Changing a minibinder against a MOSC domain-containing protein

The target is a MOSC domain-containing protein from Dermacoccaceae, possibly just one domain of it.

Target sequence: MTMRVVHLAIYPEKGAPGVDLSTVAVEQEGLAGDRRKKAAIHLVTMPDMDQDDPPRANIVVDTAGTDLESLVGQQLQLGTVTLGVTQRPSNCPGIYADVIRPGQVSVGDDIDVTAPDQTD

Starting binder sequence: PPPTAEEAYELKRALEAFLFAIRYTARRRRRGELGRRELRAALRVIRRLRRIFRRRLRRFRRRM

Every structure here, and every gain, loss or tie in binding, is computed rather than measured.

Problem: Do serine in place of the binder's Glu6 and methionine in place of its Glu38 strengthen its hold on the target?

Solution: No, predicted binding gets weaker. Glu6, in the first helix, grazes the target's Met1, while Glu38, in the second, rests on the target's Val19. The variant has no dependable docked position, and the cost cannot be assigned to either change.

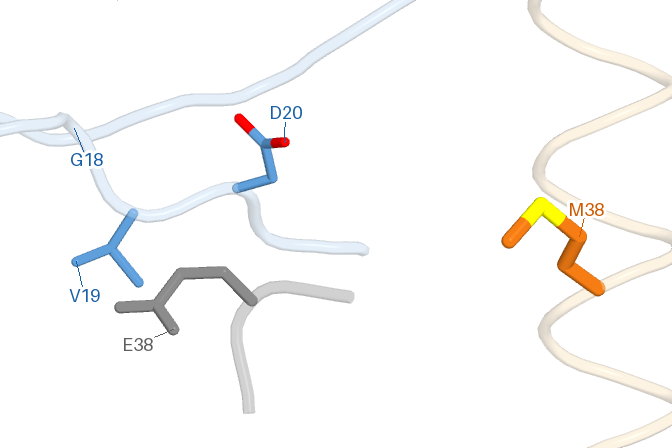
Methionine in place of Glu38, overlaid on the earlier pose, with the old side chain gray, the new one orange and target Gly18, Val19 and Asp20 blue. In every panel, a dashed line is a polar contact in that particular model; the text follows the consensus of the predictions, so the two can differ.

Problem: Should we worry about glycine in place of the binder's Arg27?

Solution: Yes, binding is predicted to worsen. This first-helix arginine hydrogen-bonds to the target backbone at Met49 and Gln51, and the variant cannot be placed reliably. Glycine removes the side chain but also loosens helices, which may matter here.

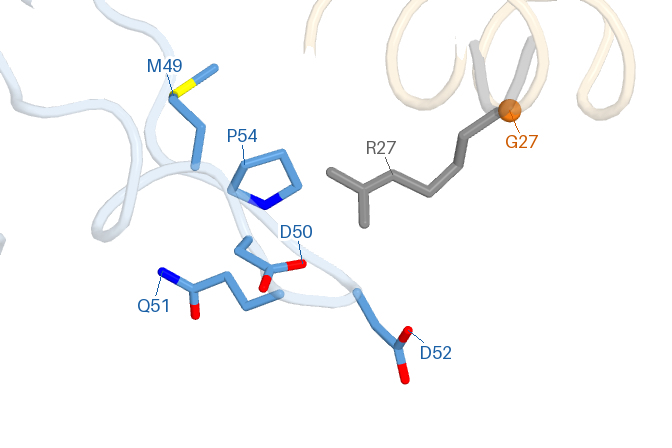
Glycine in place of Arg27, overlaid on the earlier pose, by target Met49 and Gln51.

Problem: Is binding lower or higher with methionine in place of the binder's Arg31?

Solution: Lower, by prediction. From the first helix, Arg31 donates a hydrogen bond to the target backbone at Asp52. Methionine has neither a donor group nor a positive charge, which may be why the docking becomes uncertain.

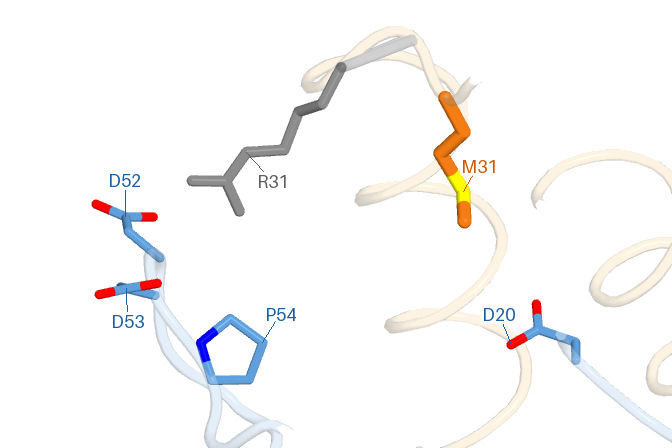
Methionine in place of Arg31, overlaid on the earlier pose, by target Asp52 and Asp53.

Problem: What happens to affinity with proline in place of the binder's Tyr24 and alanine in place of its Val45?

Solution: Predicted affinity falls, and no clear pose emerges. Tyr24 lies against the target's His7, Met49 and Pro54, and Val45 against the target's Ser22 and Val107. Proline probably disrupts the first helix while alanine offers less surface from the second, and either could be responsible.

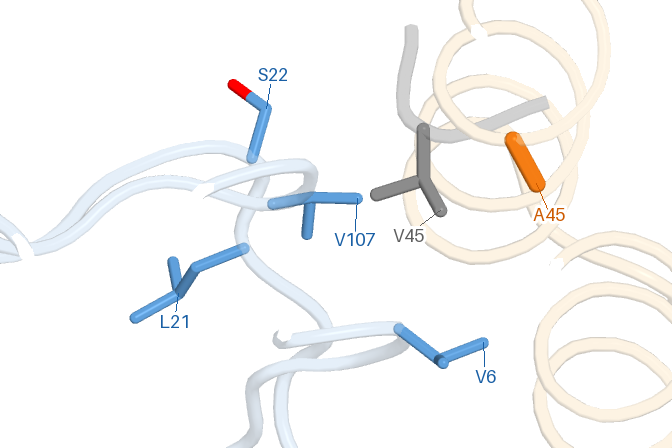
Alanine in place of Val45, overlaid on the earlier pose, by target Ser22 and Val107.

Problem: How does binding shift, if at all, with proline in place of the binder's Arg27?

Solution: It shifts downward in the prediction. The arginine's bonds to the target's Met49 and Gln51 give way to an unsettled pose. Proline, like glycine, suits a helix poorly, so the trouble may lie in the binder's shape.

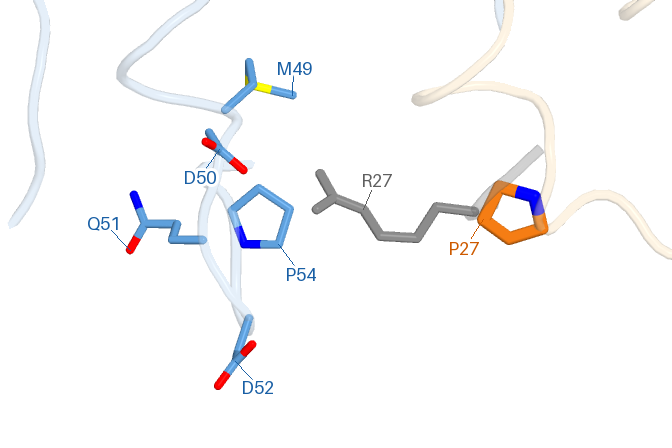
Proline in place of Arg27, by target Met49 and Gln51.

Problem: Do aspartate in place of the binder's Arg28 and methionine in place of its Leu34 leave binding intact?

Solution: No, they impair predicted binding and leave the placement unresolved. Arg28, in the first helix, hydrogen-bonds to the target's Gly18 backbone and forms a salt bridge with its Asp20, which the binder's loop residue Leu34 only brushes. Setting acid against acid is the likelier problem, though the changes come together.

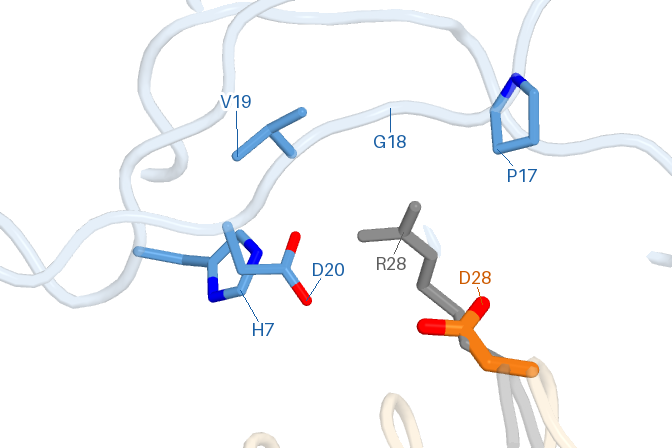
Aspartate in place of Arg28, by target Gly18 and Asp20.

Problem: Do tyrosine in place of the binder's Arg31 and serine in place of its Arg48 tighten its grip?

Solution: No, modelled binding weakens, with no trustworthy pose. Arg31 bonds to the target's Asp52 backbone, while Arg48, in the second helix, skims the target's Ser106 and Val107. The result resembles that for methionine at 31, but the serine may contribute too.

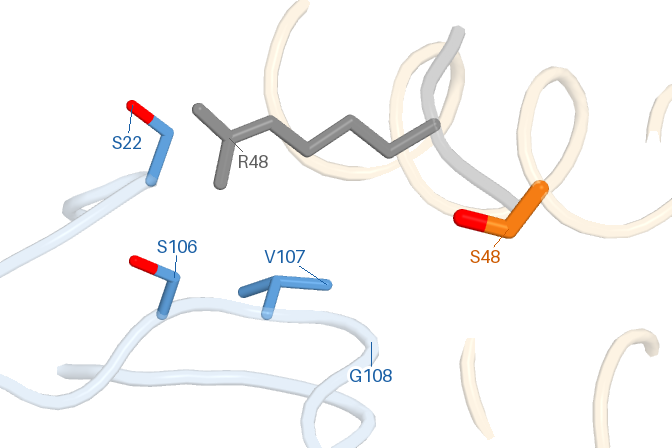
Serine in place of Arg48, overlaid on the earlier pose, by target Ser106 and Val107.

Problem: Should we worry about threonine in place of the binder's Phe20 and phenylalanine in place of its Glu33?

Solution: Yes, binding is expected to suffer, and the docking is again uncertain. Phe20, in the first helix, nestles against the target's hydrophobic Val6, Met46 and Met49, while Glu33, in the loop, hardly reaches the target's Pro17. Small, polar threonine probably covers that greasy patch poorly, though its effect is not isolated.

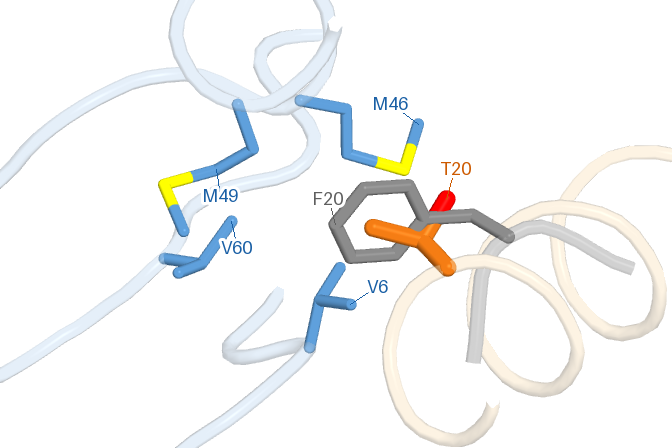
Threonine in place of Phe20, by target Val6, Met46 and Met49.

Problem: Is binding lower or higher with lysine in place of the binder's Arg13 and threonine in place of its Ala41?

Solution: Much higher, by prediction, and both changes enter the running best. In the first helix, Lys13 keeps arginine's hydrogen bond to the target's Thr2 backbone, but loses the contacts with target Asp62 and Ala64 and sits near the like-charged target Arg4. In the second helix, Ala41 only grazes target Asp20 and Leu21, whereas Thr41 hydrogen-bonds to the Asp20 backbone.

Elsewhere, the binder's Arg23 gains a salt bridge with target Asp50 and its Phe20 reaches target His7, while its Tyr9 lets go of target Ala64. Threonine's new bond may help, but neither change can claim the gain alone.

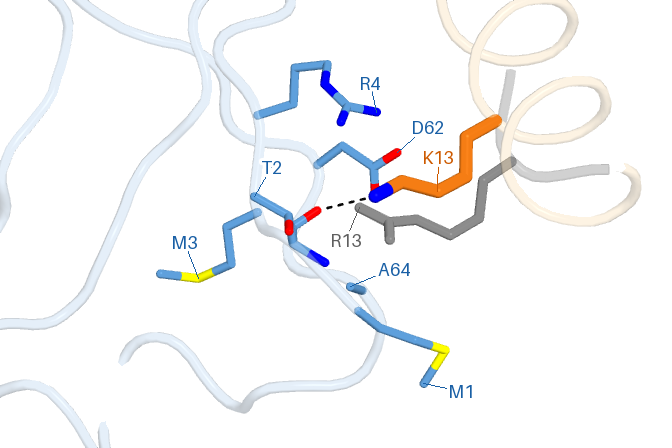
Lysine in place of Arg13, by target Thr2, Arg4 and Asp62.

Problem: What happens to affinity with glutamate in place of the binder's Thr41?

Solution: Predicted affinity rises, and this variant becomes the running best. Position 41 trades its bond to the target's Asp20 backbone for packing against target Val19, and the binder's Arg27 gains a salt bridge with target Asp50. Glutamate's longer stem may suit Val19, though the contacts do not show why it should be favored so near an acidic residue.

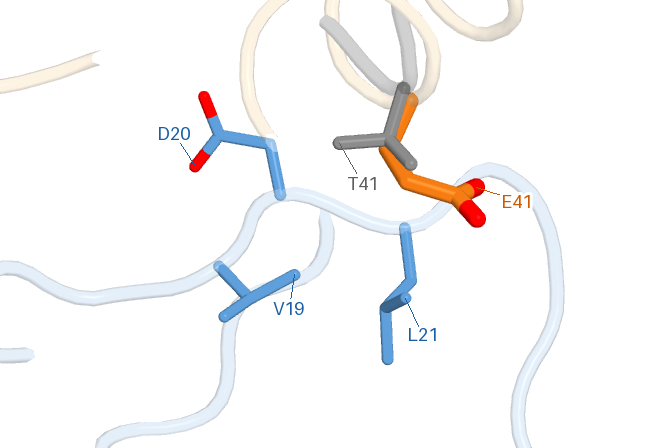
Glutamate in place of Thr41, by target Val19 and Asp20.

Problem: How does binding shift when the binder has leucine in place of Arg31, serine in place of Glu41 and lysine in place of Ala42?

Solution: Predicted binding shifts sharply downward. Leu31 touches the target's Asp52 without arginine's hydrogen bond, and Ser41 leaves target Val19 and merely brushes target Asp20. The binder's Arg27 also loses its backbone bonds and switches its salt bridge from target Asp50 to Asp52. Lys42 turns alanine's faint contact with Asp20 into a salt bridge, apparently too little to offset the losses.

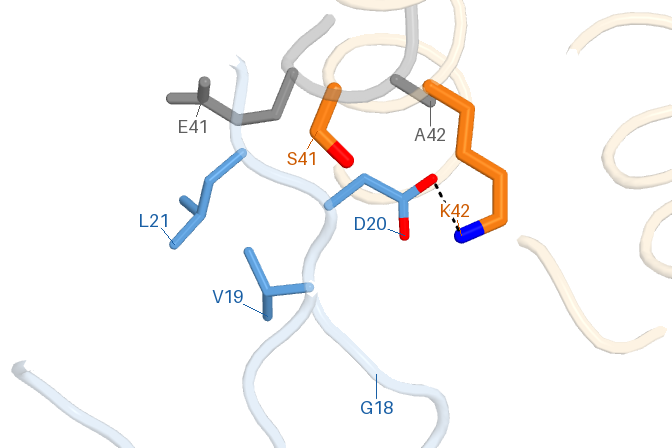
Serine in place of Glu41 and lysine in place of Ala42, by target Val19 and Asp20.

Problem: Do serine in place of the binder's Glu33 and alanine in place of its Val45 leave binding intact?

Solution: No, they badly impair predicted binding, and the variant finds no settled position. In the running best, Glu33 rests on the target's Pro17 and Val45 on the target's Asp20, Leu21 and Ser22. Both replacements are shorter, so lost packing is a plausible cause.

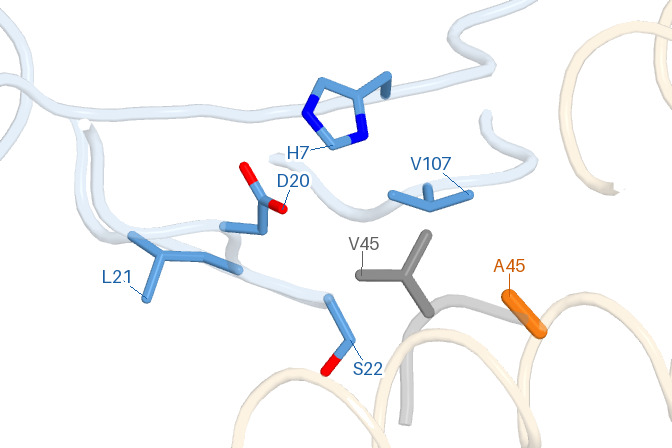
Alanine in place of Val45, by target Asp20, Leu21 and Ser22.

Problem: Does the binder hold on more strongly with aspartate in place of Glu7, arginine in place of Lys13 and lysine in place of Arg63?

Solution: Yes, predicted binding strengthens, and all three changes join the running best. Positions 7 and 63, in the first and second helices, make no lasting target contact before or after. Lys13 has by now formed a salt bridge with the target's Asp62. Arginine keeps it and adds a hydrogen bond to the target's Thr2 backbone, despite lying near target Arg4. Its broad charged tip may serve both partners better, although it is not tested alone.

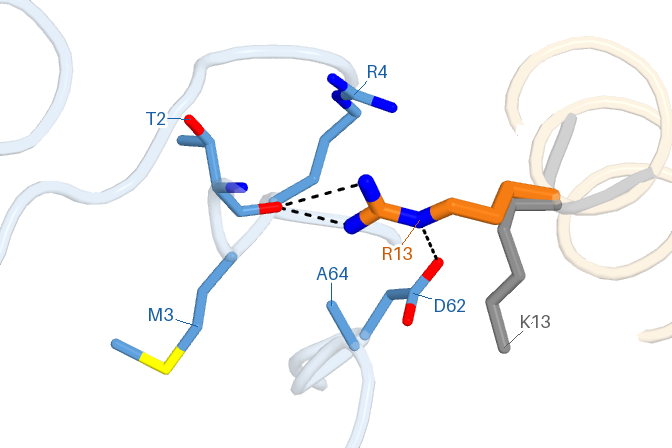
Arginine in place of Lys13, by target Thr2, Arg4 and Asp62.

Problem: Should we worry about alanine in place of the binder's Arg27 and histidine in place of its Leu49?

Solution: No, predicted binding seems unaffected, and the running best stays. Ala27 gives up the bonds to target Met49 and Gln51. In the second helix, His49 keeps leucine's contact with target Val107 and adds packing and a backbone hydrogen bond at target Val6. These effects may cancel, or position 27 may mainly need a helix-friendly residue.

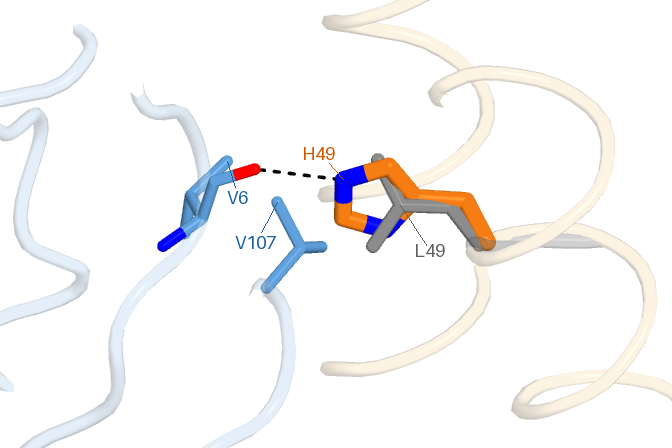
Histidine in place of Leu49, by target Val6 and Val107.

Problem: Is binding lower or higher with lysine in place of the binder's Glu33?

Solution: Neither, as predicted binding is essentially the same, and the change is not kept. Both side chains now only graze the target's Pro17, so charge seems to matter little in this part of the loop. That hints that shrinking Val45 was the costlier half of the earlier pairing with Ser33.

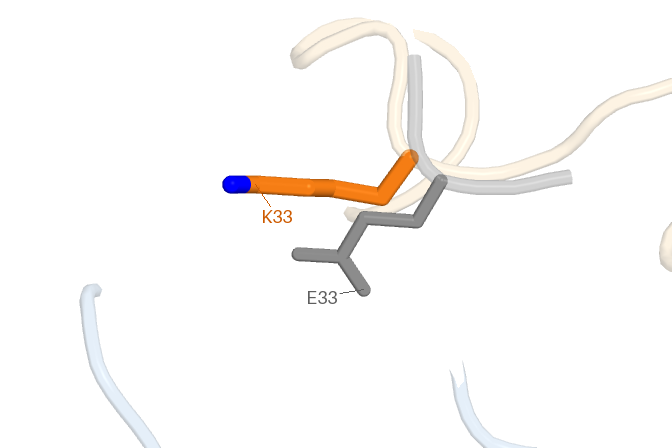
Lysine in place of Glu33, with no target residue near enough to draw.

Problem: What happens to affinity when the binder has tryptophan in place of Glu10, histidine in place of Arg28 and lysine in place of Glu41?

Solution: Predicted affinity falls steeply, leaving no credible pose. Glu10, in the first helix, pairs with the target's Arg4, Arg28 with target Asp20, and Glu41 rests on target Val19. Tryptophan and mostly neutral histidine are poor salt-bridge partners and lysine reverses a charge, so any of them could contribute.

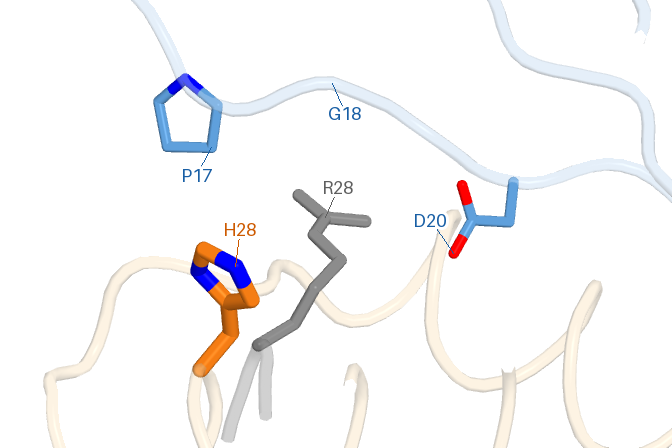
Histidine in place of Arg28, overlaid on the earlier pose, by target Gly18 and Asp20.

Problem: How does binding shift, if at all, with valine in place of the binder's Arg28?

Solution: The prediction shifts downward. Short, uncharged valine makes no lasting target contact, giving up the bond to target Gly18 and the salt bridge with target Asp20. The binder's Phe20 also slips off target Val6. This lone change suggests that arginine's reach and charge matter here.

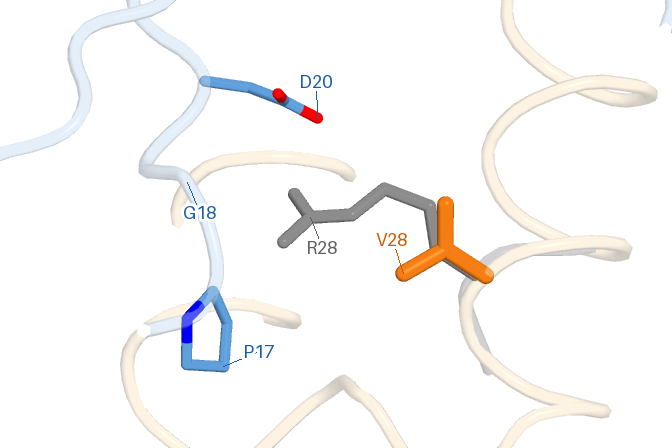
Valine in place of Arg28, by target Gly18 and Asp20.

Problem: Do tyrosine in place of the binder's Arg31 and tryptophan in place of its Arg56 leave binding intact?

Solution: No, predicted binding is severely impaired and the pose becomes unreliable. Tryptophan removes a positive charge from the second helix near the target's Arg4, which might ease repulsion, but tyrosine replaces the arginine bonded to the target's Asp52 backbone. Earlier results cast suspicion on position 31 without clearing the bulky tryptophan.

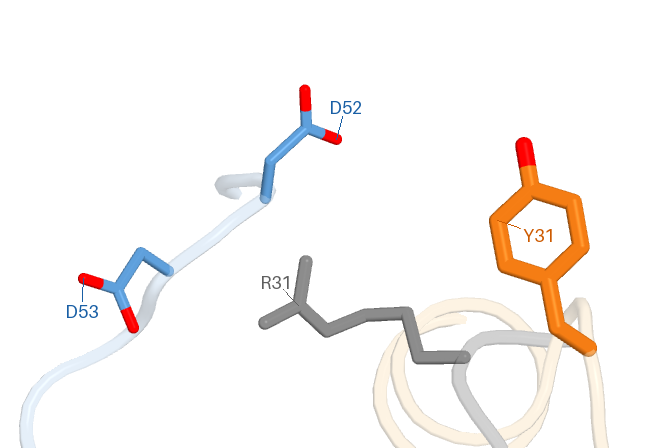
Tyrosine in place of Arg31, overlaid on the earlier pose, by target Asp52 and Asp53.

The best design overall differs from the start by aspartate in place of Glu7, glutamate in place of Ala41 and lysine in place of Arg63. Its predicted binding is far better, and its interface is modelled with confidence.

Final binder sequence: PPPTAEDAYELKRALEAFLFAIRYTARRRRRGELGRRELREALRVIRRLRRIFRRRLRRFRRKM

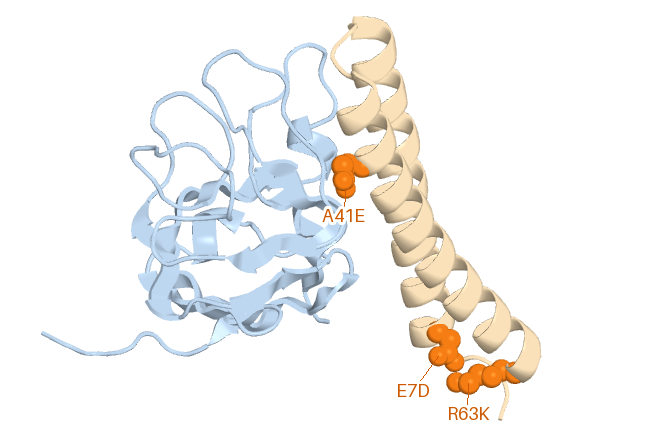
The final complex, with the target pale blue, the binder pale orange and side chains that differ from the start as orange spheres.

The predictions favor a first helix with a hydrophobic center and charged flanks. The binder's Ala17, Phe20 and Tyr24 together cover the target's Val6, His7, Met46, Met49 and Val60. On one side, binder Glu10 and Arg13 pair with target Arg4 and Asp62. On the other, binder Arg23, Arg28 and Arg31 meet target Asp50, Asp20 and the Asp52 backbone. Arginine at 28 and 31 has the firmest support, since replacing either alone lowers predicted binding.

In the second helix, the predictions favor glutamate at 41 against target Val19, with Val45 against target Leu21 and its neighbors, and Arg48 and Leu49 against target Val107. Binder position 33 accepts either charge, and Ala27 with His49 is tolerated as a pair. They argue against glycine or proline at 27 and, less directly, against proline at 24, an acid at 28 and smaller side chains at 20 or 45.